Interviewer: The target is a SnoaL-like domain-containing protein from the Hyaloscypha hepaticicola/Rhizoscyphus ericae species complex: MASANSQTLEAMWEYLSTLNSSSPDSAIHTYTQFFTPTATADLSGMNQPPATSHDTLAAALKALLTYYGHLERKVIAHVEGEEGSVVNAMENRLLIAGEVVEGFKECEVVRFEEGKIKEYLLYCDPAPILAVFAKKAGANT

The starting design is a 74-residue minibinder: GPRTITSTKARKKLIKLVIKILKDADGAALQIAKDIERALKNGEPLSDEQANIVNTHYNLLSQQFGDDLDKYLA

Here is the predicted structure of the unmutated complex.
Amino acid sequence: MASANSQTLEAMWEYLSTLNSSSPDSAIHTYTQFFTPTATADLSGMNQPPATSHDTLAAALKALLTYYGHLERKVIAHVEGEEGSVVNAMENRLLIAGEVVEGFKECEVVRFEEGKIKEYLLYCDPAPILAVFAKKAGANT
Amino acid sequence: GPRTITSTKARKKLIKLVIKILKDADGAALQIAKDIERALKNGEPLSDEQANIVNTHYNLLSQQFGDDLDKYLA
């Protein structure tokens, strides 16, 4: 049976799958409620500044949704750690700037406080996402 | 020396590239692209949200292309 913290994380991902760049501010606000008010979210490998508050998290999510959609989550490995932390290795199906990216490998390391996400770290090789950007940019180099 | 995103001309080229990418998406970002395009054409500064979108895309493009992006934007 999955822990309450792991269930919260699964619920966050399911909710994310319902969002896009047309989602209203209220939907974005609902997403931020999975996180503590001072939570940090750092998408390492994606060359973006970390989010460090609900306001910056909302801004980061809005910008993310202009190119990113989450279509399907597949957890390959799951580890429960100290203080209810969760580590998931995933192979996800994404919609990136209108193109499907299959089997996108990412690993999340998540710490919780009082049933909410306090720290979200995402590790990935961004190459499949960047390849779509290269294609859309029309660059030959 | 290598080019960076320090000139008004280069920034306008970046914004145009981001508009192209947004328009080529699955349609959800089309209105966002049109709003940014209108601001550019009217000589208006981008809103904080619009600038964040441009910067987010720049960071990904820069990660992919490095100095080649700077050359393109020059």

Where do they meet?

Designer: Every structure and binding outcome here is a computed prediction, not a measurement. Binder helix 3 lies across target Ala63, Tyr67, Leu130 and Phe133, and hydrogen-bonds to the target loop carrying Asn47 and Gln48. Helix 1 reaches target Lys136 and Ala137, while the start of helix 2 meets target Ser21 and Ser22. Each candidate is compared with its parent, the best design so far.

Interviewer: Binder Leu17, in helix 1, touches target Ala137. I'm considering ordering Leu17 to Ile. Does it bind better or worse?

Designer: Neither; predicted binding is about the same, so the parent stays. Ile still touches target Ala137, suggesting that either branched shape serves.

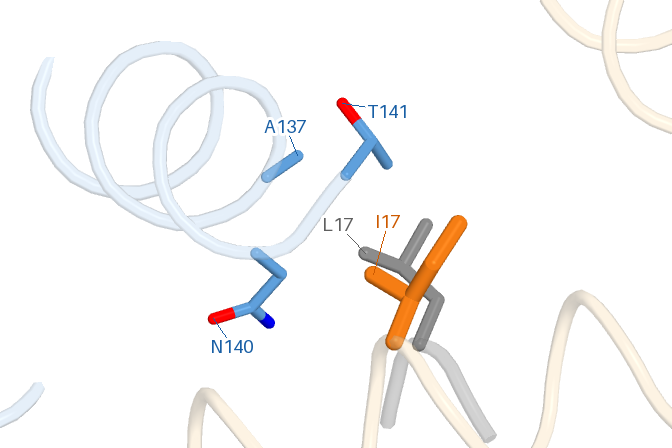
Binder Leu17 to Ile near target Ala137, Asn140 and Thr141, with the old side chain gray, the new one orange and target residues blue. Throughout, dashed lines are the polar contacts of just the one model drawn; the description keeps to bonds found in a majority of the models.

Interviewer: Binder Asp68, in helix 4, has no lasting target contact. Is Asp68 to Lys likely to strengthen binding?

Designer: No, it is predicted to be neutral and isn't kept. Lys finds no partner either, which probably explains why reversing the charge matters little.

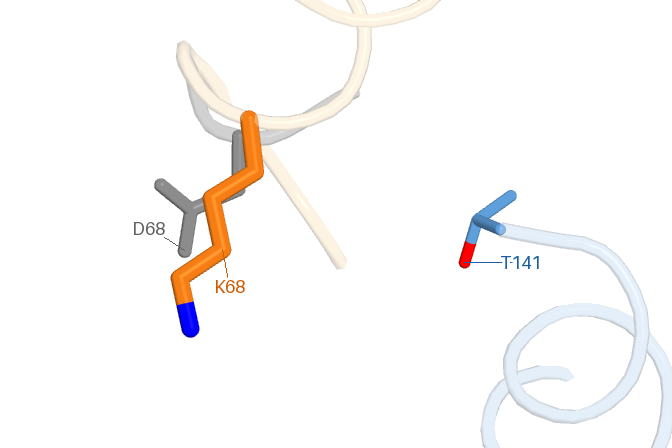
Binder Asp68 to Lys, shown with target Thr141.

Interviewer: Binder loop residue Asp26 grazes target Leu95 and Gly98, and Phe65 in helix 3 rests on target Ala134, Ala137 and Ala139. Do Asp26 to Ile and Phe65 to Trp push affinity up or down?

Designer: Far down, by prediction, and both are dropped. The model cannot place this binder reliably, so there are no contacts to explain the loss or single out either edit.

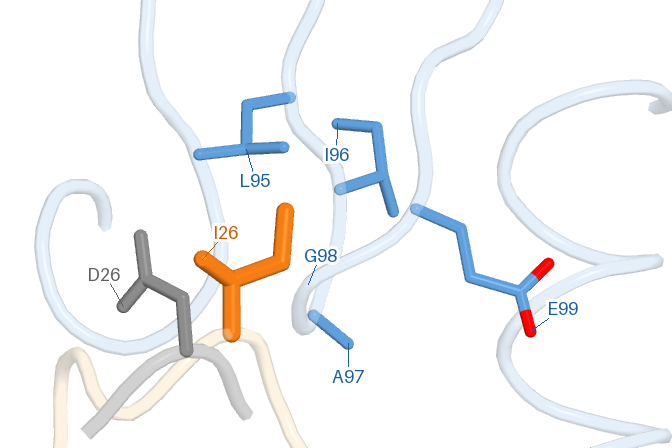
Binder Asp26 to Ile, overlaid on the parent's pose, near target Leu95, Ala97 and Gly98.

Interviewer: Binder Ile32, in helix 2, sits against target Ser21. Tell me whether Ile32 to Val leaves binding better or worse.

Designer: Better, as modelled, and this becomes the parent. Val only brushes target Ser21 and Thr66, while binder Lys20 gains contact with target Asn140 and binder Phe65 leaves target Ala139. Removing one carbon may let helix 2 settle more comfortably.

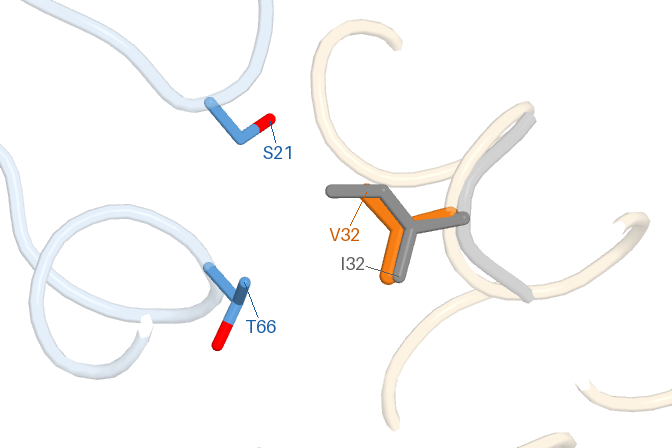
Binder Ile32 to Val beside target Ser21 and Thr66.

Interviewer: Binder Asp24, in helix 1, hydrogen-bonds to target Asn140 and, through its backbone, Lys136. Binder Gln64, in helix 3, touches target Leu130 and Ala134. Do Asp24 to Ser and Gln64 to Phe make the association less stable?

Designer: Yes, far less stable in the prediction, so the parent stands. Ser touches target Lys136 but loses both hydrogen bonds, and Phe contacts only target Leu130. Lost bonds, added bulk or both could be responsible.

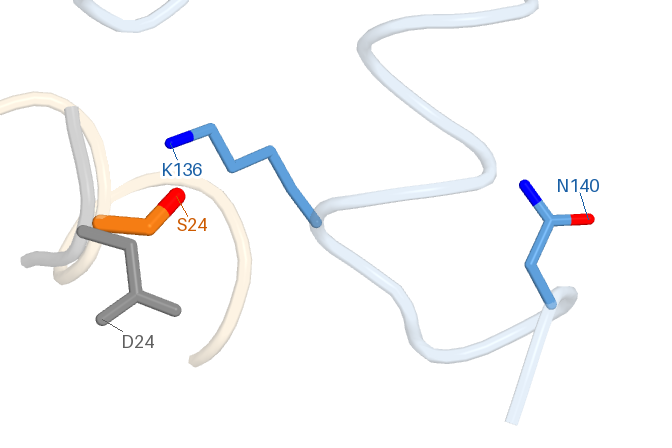
Binder Asp24 to Ser beside target Lys136 and Asn140.

Interviewer: Binder Asp26 now rests on target Leu95. Which way does affinity move when Asp26 to Ser accompanies that same Gln64 to Phe?

Designer: Predicted affinity moves sharply downward, and neither is kept. Ser loses the contact, while Phe touches target Leu130 and Ala134 as Gln does. Two poor candidates sharing Phe cast suspicion on it, though neither isolates it.

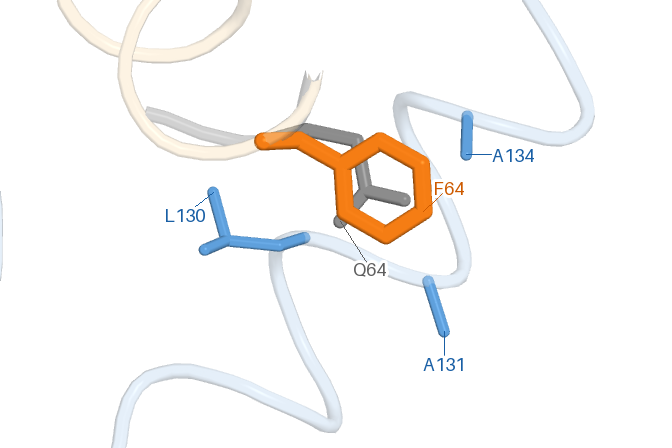
Binder Gln64 to Phe facing target Leu130, Ala131 and Ala134.

Interviewer: Binder Leu17 now touches target Thr141, and the backbone of Ala29 in helix 2 hydrogen-bonds to target Ser21. If I order Leu17 to Ala with Ala29 to Lys, is binding better or worse?

Designer: Worse; computed binding drops steeply, and both are discarded. The new Ala scarcely reaches target Ala137. Lys lies against target Ser21 and Thr66, but binder positions 28 and 29 lose their backbone bonds to that serine. A long side chain may prevent close approach, although the shortening at 17 could contribute.

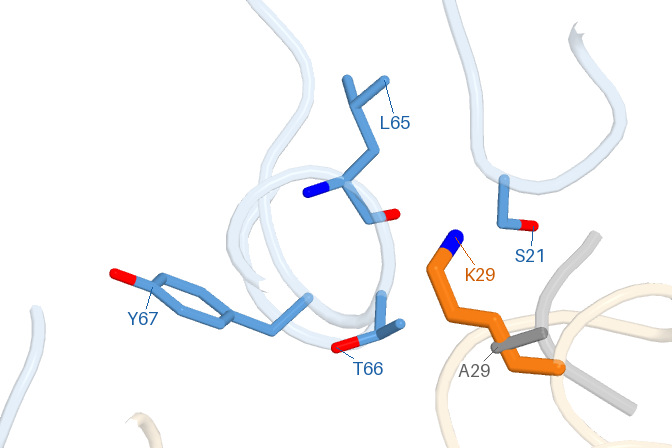
Binder Ala29 to Lys near target Ser21, Thr66 and Tyr67.

Interviewer: Binder Tyr72, in helix 4, touches target Thr141. Is Tyr72 to Lys likely to strengthen binding?

Designer: No, the prediction is neutral, so Tyr stays. Lys reaches the same target residue, which apparently needs no aromatic partner.

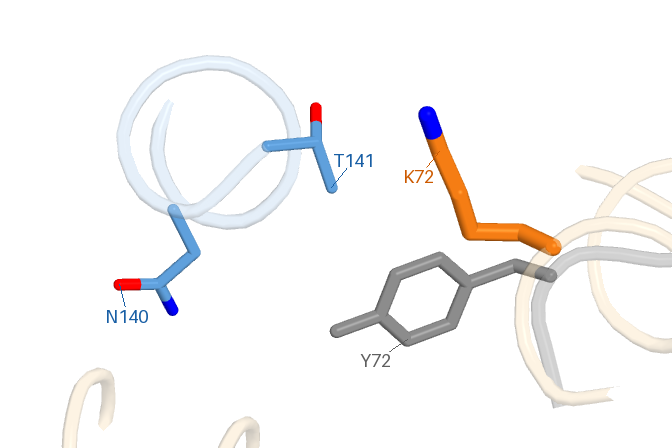
Binder Tyr72 to Lys near target Asn140 and Thr141.

Interviewer: Binder Gln64 meets target Leu130 and Ala134, and binder Phe65 meets target Ala134 and Ala137. What's your view of Gln64 to Ala with Phe65 to Leu: affinity up or down?

Designer: Up, by a large predicted margin, making this the parent. Both keep those contacts, and Ala adds target Phe133. Binder Gln63 gains a hydrogen bond to the backbone of target Met46, though binder Thr56 and His57 lose target Gln48 and Tyr67, respectively. Smaller nonpolar side chains may let the helices nest more closely, but the credit belongs to the pair.

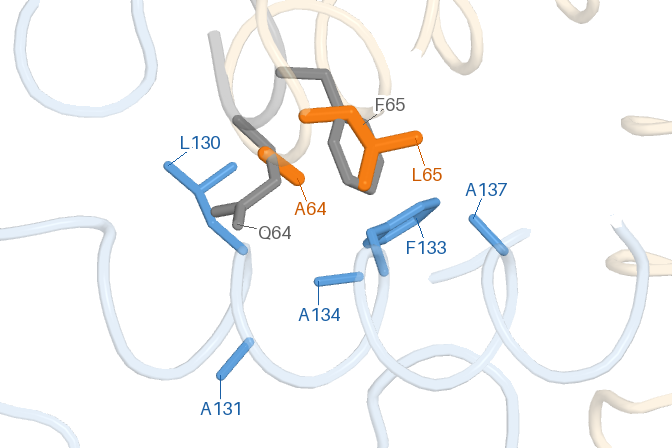
Binder Gln64 to Ala and Phe65 to Leu facing target Leu130, Phe133, Ala134 and Ala137.

Interviewer: Binder Leu17 touches target Asn140 and Thr141, and binder Ala29 still bonds to target Ser21. Tell me whether Leu17 to Asn with Ala29 to Tyr binds better or worse.

Designer: Worse, the model predicts, so the parent remains. Asn loses hold of the target. Tyr touches target Ser21, Thr66 and Tyr67 but lacks the backbone hydrogen bond. The added packing seemingly cannot offset these losses.

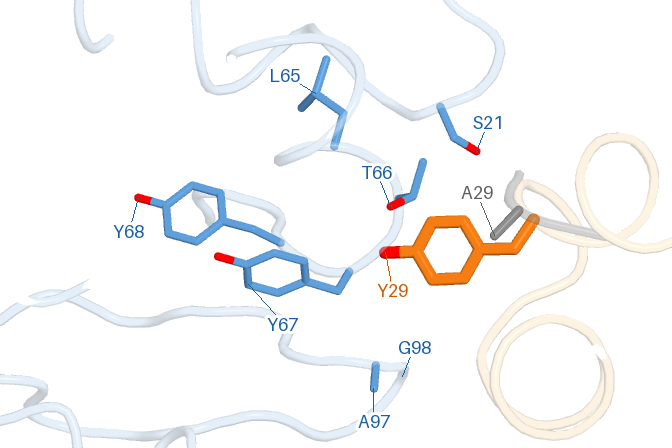
Binder Ala29 to Tyr near target Ser21, Thr66, Tyr67 and Ala97.

Interviewer: Binder loop residue Ala25 touches target Ala97, and Leu60 in helix 3 nestles against target Tyr67 and Phe133. Do Ala25 to Trp and Leu60 to Glu destabilize the association?

Designer: Yes, severely in the prediction, and both are rejected. No dependable bound arrangement emerges. Burying a charge against aromatic rings is usually costly, and Trp may crowd the loop, but both explanations are conjecture.

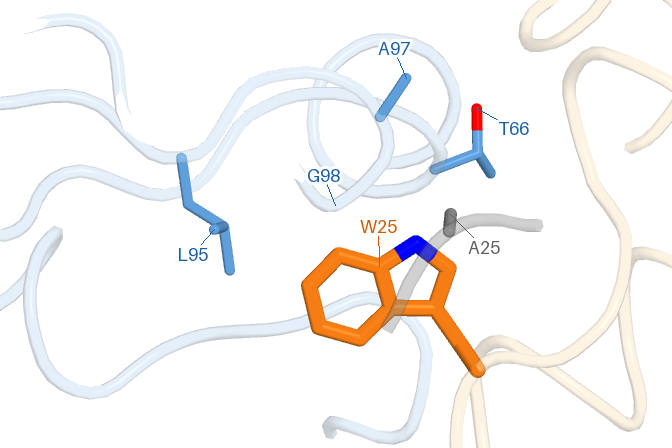
Binder Ala25 to Trp, overlaid on the parent's pose, near target Thr66, Leu95 and Ala97.

Interviewer: Binder Lys20, in helix 1, leans on target Asn140. Which direction does affinity move with Lys20 to Gln?

Designer: Nowhere; predicted affinity stays put, as does the parent. Gln keeps the contact, so the positive charge seems dispensable.

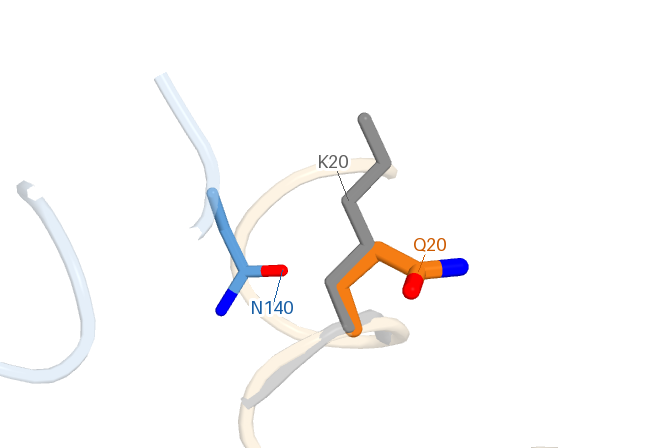
Binder Lys20 to Gln beside target Asn140.

Interviewer: Binder Ala28, in helix 2, touches target Asn20 and makes backbone hydrogen bonds to target Ser21 and Ser22. Binder Ala64 meets target Leu130, Phe133 and Ala134. Should I order Ala28 to Gln with Ala64 to Arg?

Designer: Binding is expected to be far worse, so both alanines stay. Gln loses the bond to target Ser22, and Arg retains only target Leu130. Either position, or both, may lack room for a long side chain.

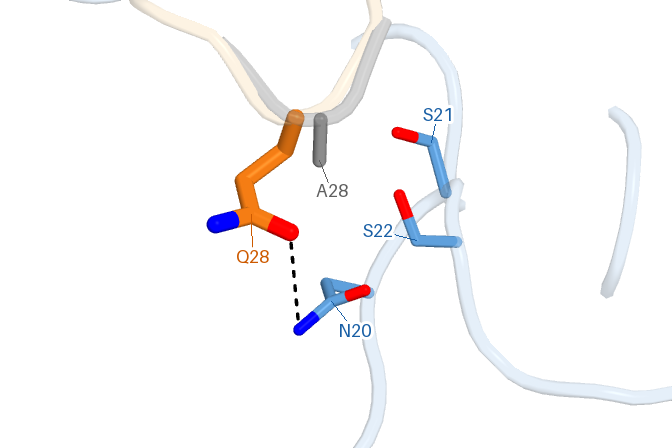
Binder Ala28 to Gln beside target Asn20, Ser21 and Ser22.

Interviewer: Binder Gln63, in helix 3, bonds to target Met46's backbone and touches target Asn47 and Leu130. Is Gln63 to Leu likely to strengthen binding?

Designer: No, it is modelled as neutral and isn't adopted. Leu lies against all three residues, perhaps making up in packing for the missing hydrogen bond.

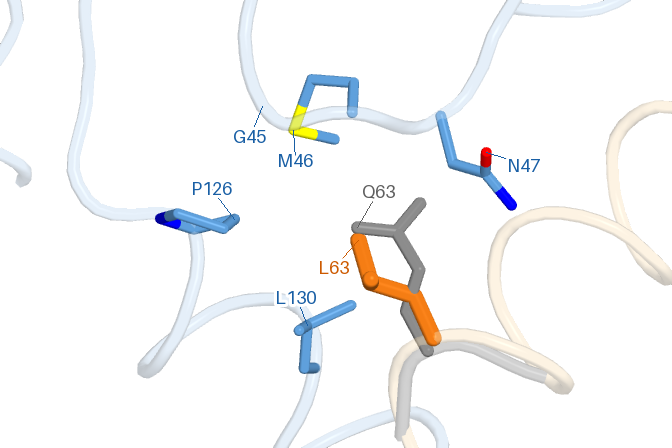
Binder Gln63 to Leu near target Met46, Asn47 and Leu130.

Interviewer: Binder Asp24 hydrogen-bonds to target Asn140. Would you say Asp24 to Trp pushes affinity up or down?

Designer: Down, by prediction, so Asp stays. Trp touches target Lys136 and Ala139, but the hydrogen bond disappears and binder Ile21 loses target Lys136. This polar spot probably suits a hydrogen-bond acceptor better than a bulky ring.

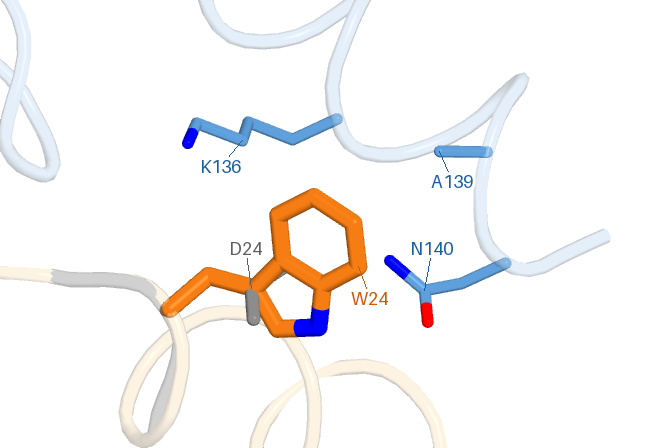
Binder Asp24 to Trp near target Lys136, Ala139 and Asn140.

Interviewer: Binder Leu22, in helix 1, rests on target Thr66. Does Leu22 to His make the association less stable?

Designer: No, computed stability is about the same, and Leu stays. His meets target Tyr67 and Ala97 instead, and other helix 1 contacts shift toward target Ala137. It looks like an even trade.

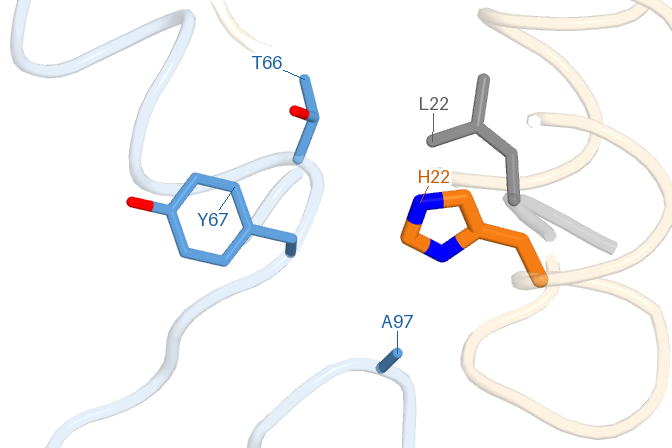
Binder Leu22 to His near target Thr66, Tyr67 and Ala97.

Interviewer: Binder Ile21, in helix 1, touches target Lys136, while binder Ala28 holds the target loop from Asn20 through Ser22. Where does affinity go with Ile21 to Val and Ala28 to Ile?

Designer: Steeply downward in the model, so neither is kept. The binder shifts, both new residues lack lasting contacts, and binder Leu17 and Lys20 lose theirs too. Branched Ile may not fit against the loop, though Val could share the blame.

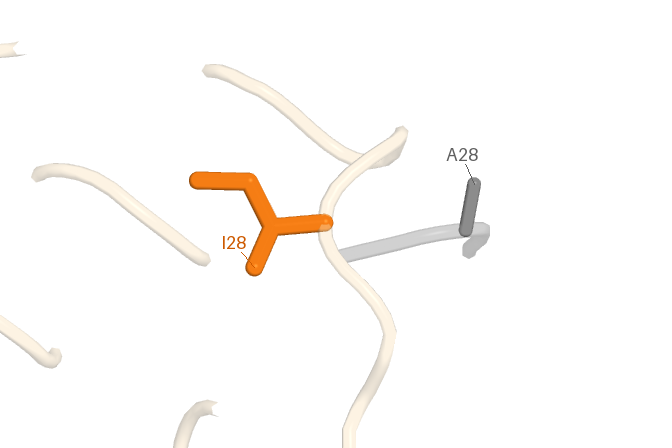
Binder Ala28 to Ile, with the parent overlaid on the new pose and no target residue near enough to draw.

Interviewer: Binder Leu65 sits on target Ala134 and Ala137. Tell me whether Leu65 to Tyr leaves binding better or worse.

Designer: Neither; predicted binding looks about equal, and Leu remains. Tyr leaves target Ala134 but touches target Ala137, Gly138 and Thr141, hydrogen-bonding to the threonine. A ring is therefore tolerated, hinting that the earlier gain owes more to binder Ala64.

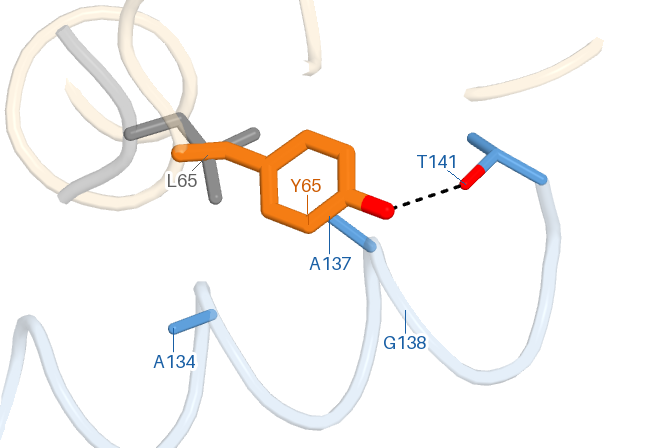
Binder Leu65 to Tyr near target Ala134, Ala137, Gly138 and Thr141.

Interviewer: Binder Lys20 and Asp24 both contact target Asn140. I'm weighing an order for Lys20 to Arg with Asp24 to Glu. Better or worse?

Designer: Neither; expected binding is about the same, so the parent holds. Arg hydrogen-bonds to target Asn140 and the backbone of target Lys136, while Glu trades Asp's hydrogen bond for a salt bridge to that lysine. Such polar contacts compete with water, which may limit their benefit.

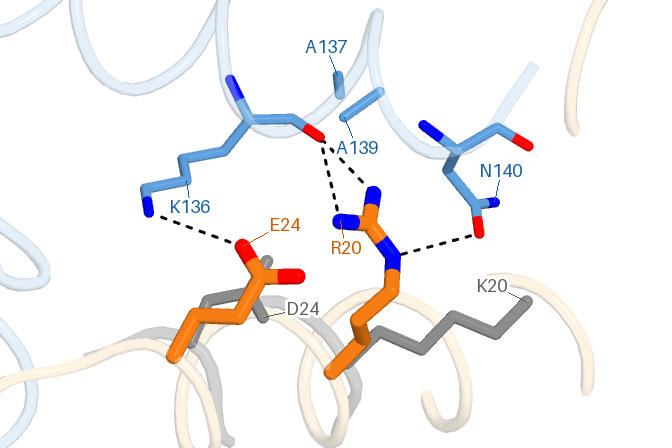
Binder Lys20 to Arg and Asp24 to Glu near target Lys136 and Asn140.

Interviewer: Which design comes out best?

Designer: The one carrying Ile32 to Val, Gln64 to Ala and Phe65 to Leu, which has a confidently modelled interface and is predicted to bind far better than the start: GPRTITSTKARKKLIKLVIKILKDADGAALQVAKDIERALKNGEPLSDEQANIVNTHYNLLSQALGDDLDKYLA

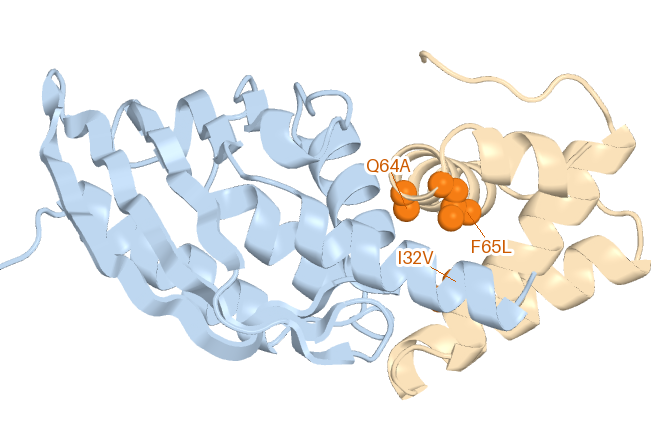
The final complex, with the target pale blue, the binder pale orange and side chains that differ from the start as orange spheres.

Interviewer: What does this target want from a binder?

Designer: The predictions favor a compact nonpolar face on helix 3, with binder Leu60, Leu61, Ala64 and Leu65 covering target Tyr67, Leu130, Phe133, Ala134 and Ala137. Binder Glu49 forms a salt bridge with target Lys62, and binder Asn59 hydrogen-bonds to target Asn47 and Gln48, though no edit tests either.

Near target Ser21, they favor small binder residues: Val at 32, and Ala at 28 and 29, where the backbone makes the hydrogen bonds. Binder position 24 appears to suit an acidic side chain, while 17, 20, 22, 63, 65 and 72 each tolerate an alternative.

They disfavor Trp at binder position 24. On the less certain evidence of paired edits, they also argue against bulk at 25, 28, 29 and 64, and against a charge at 60.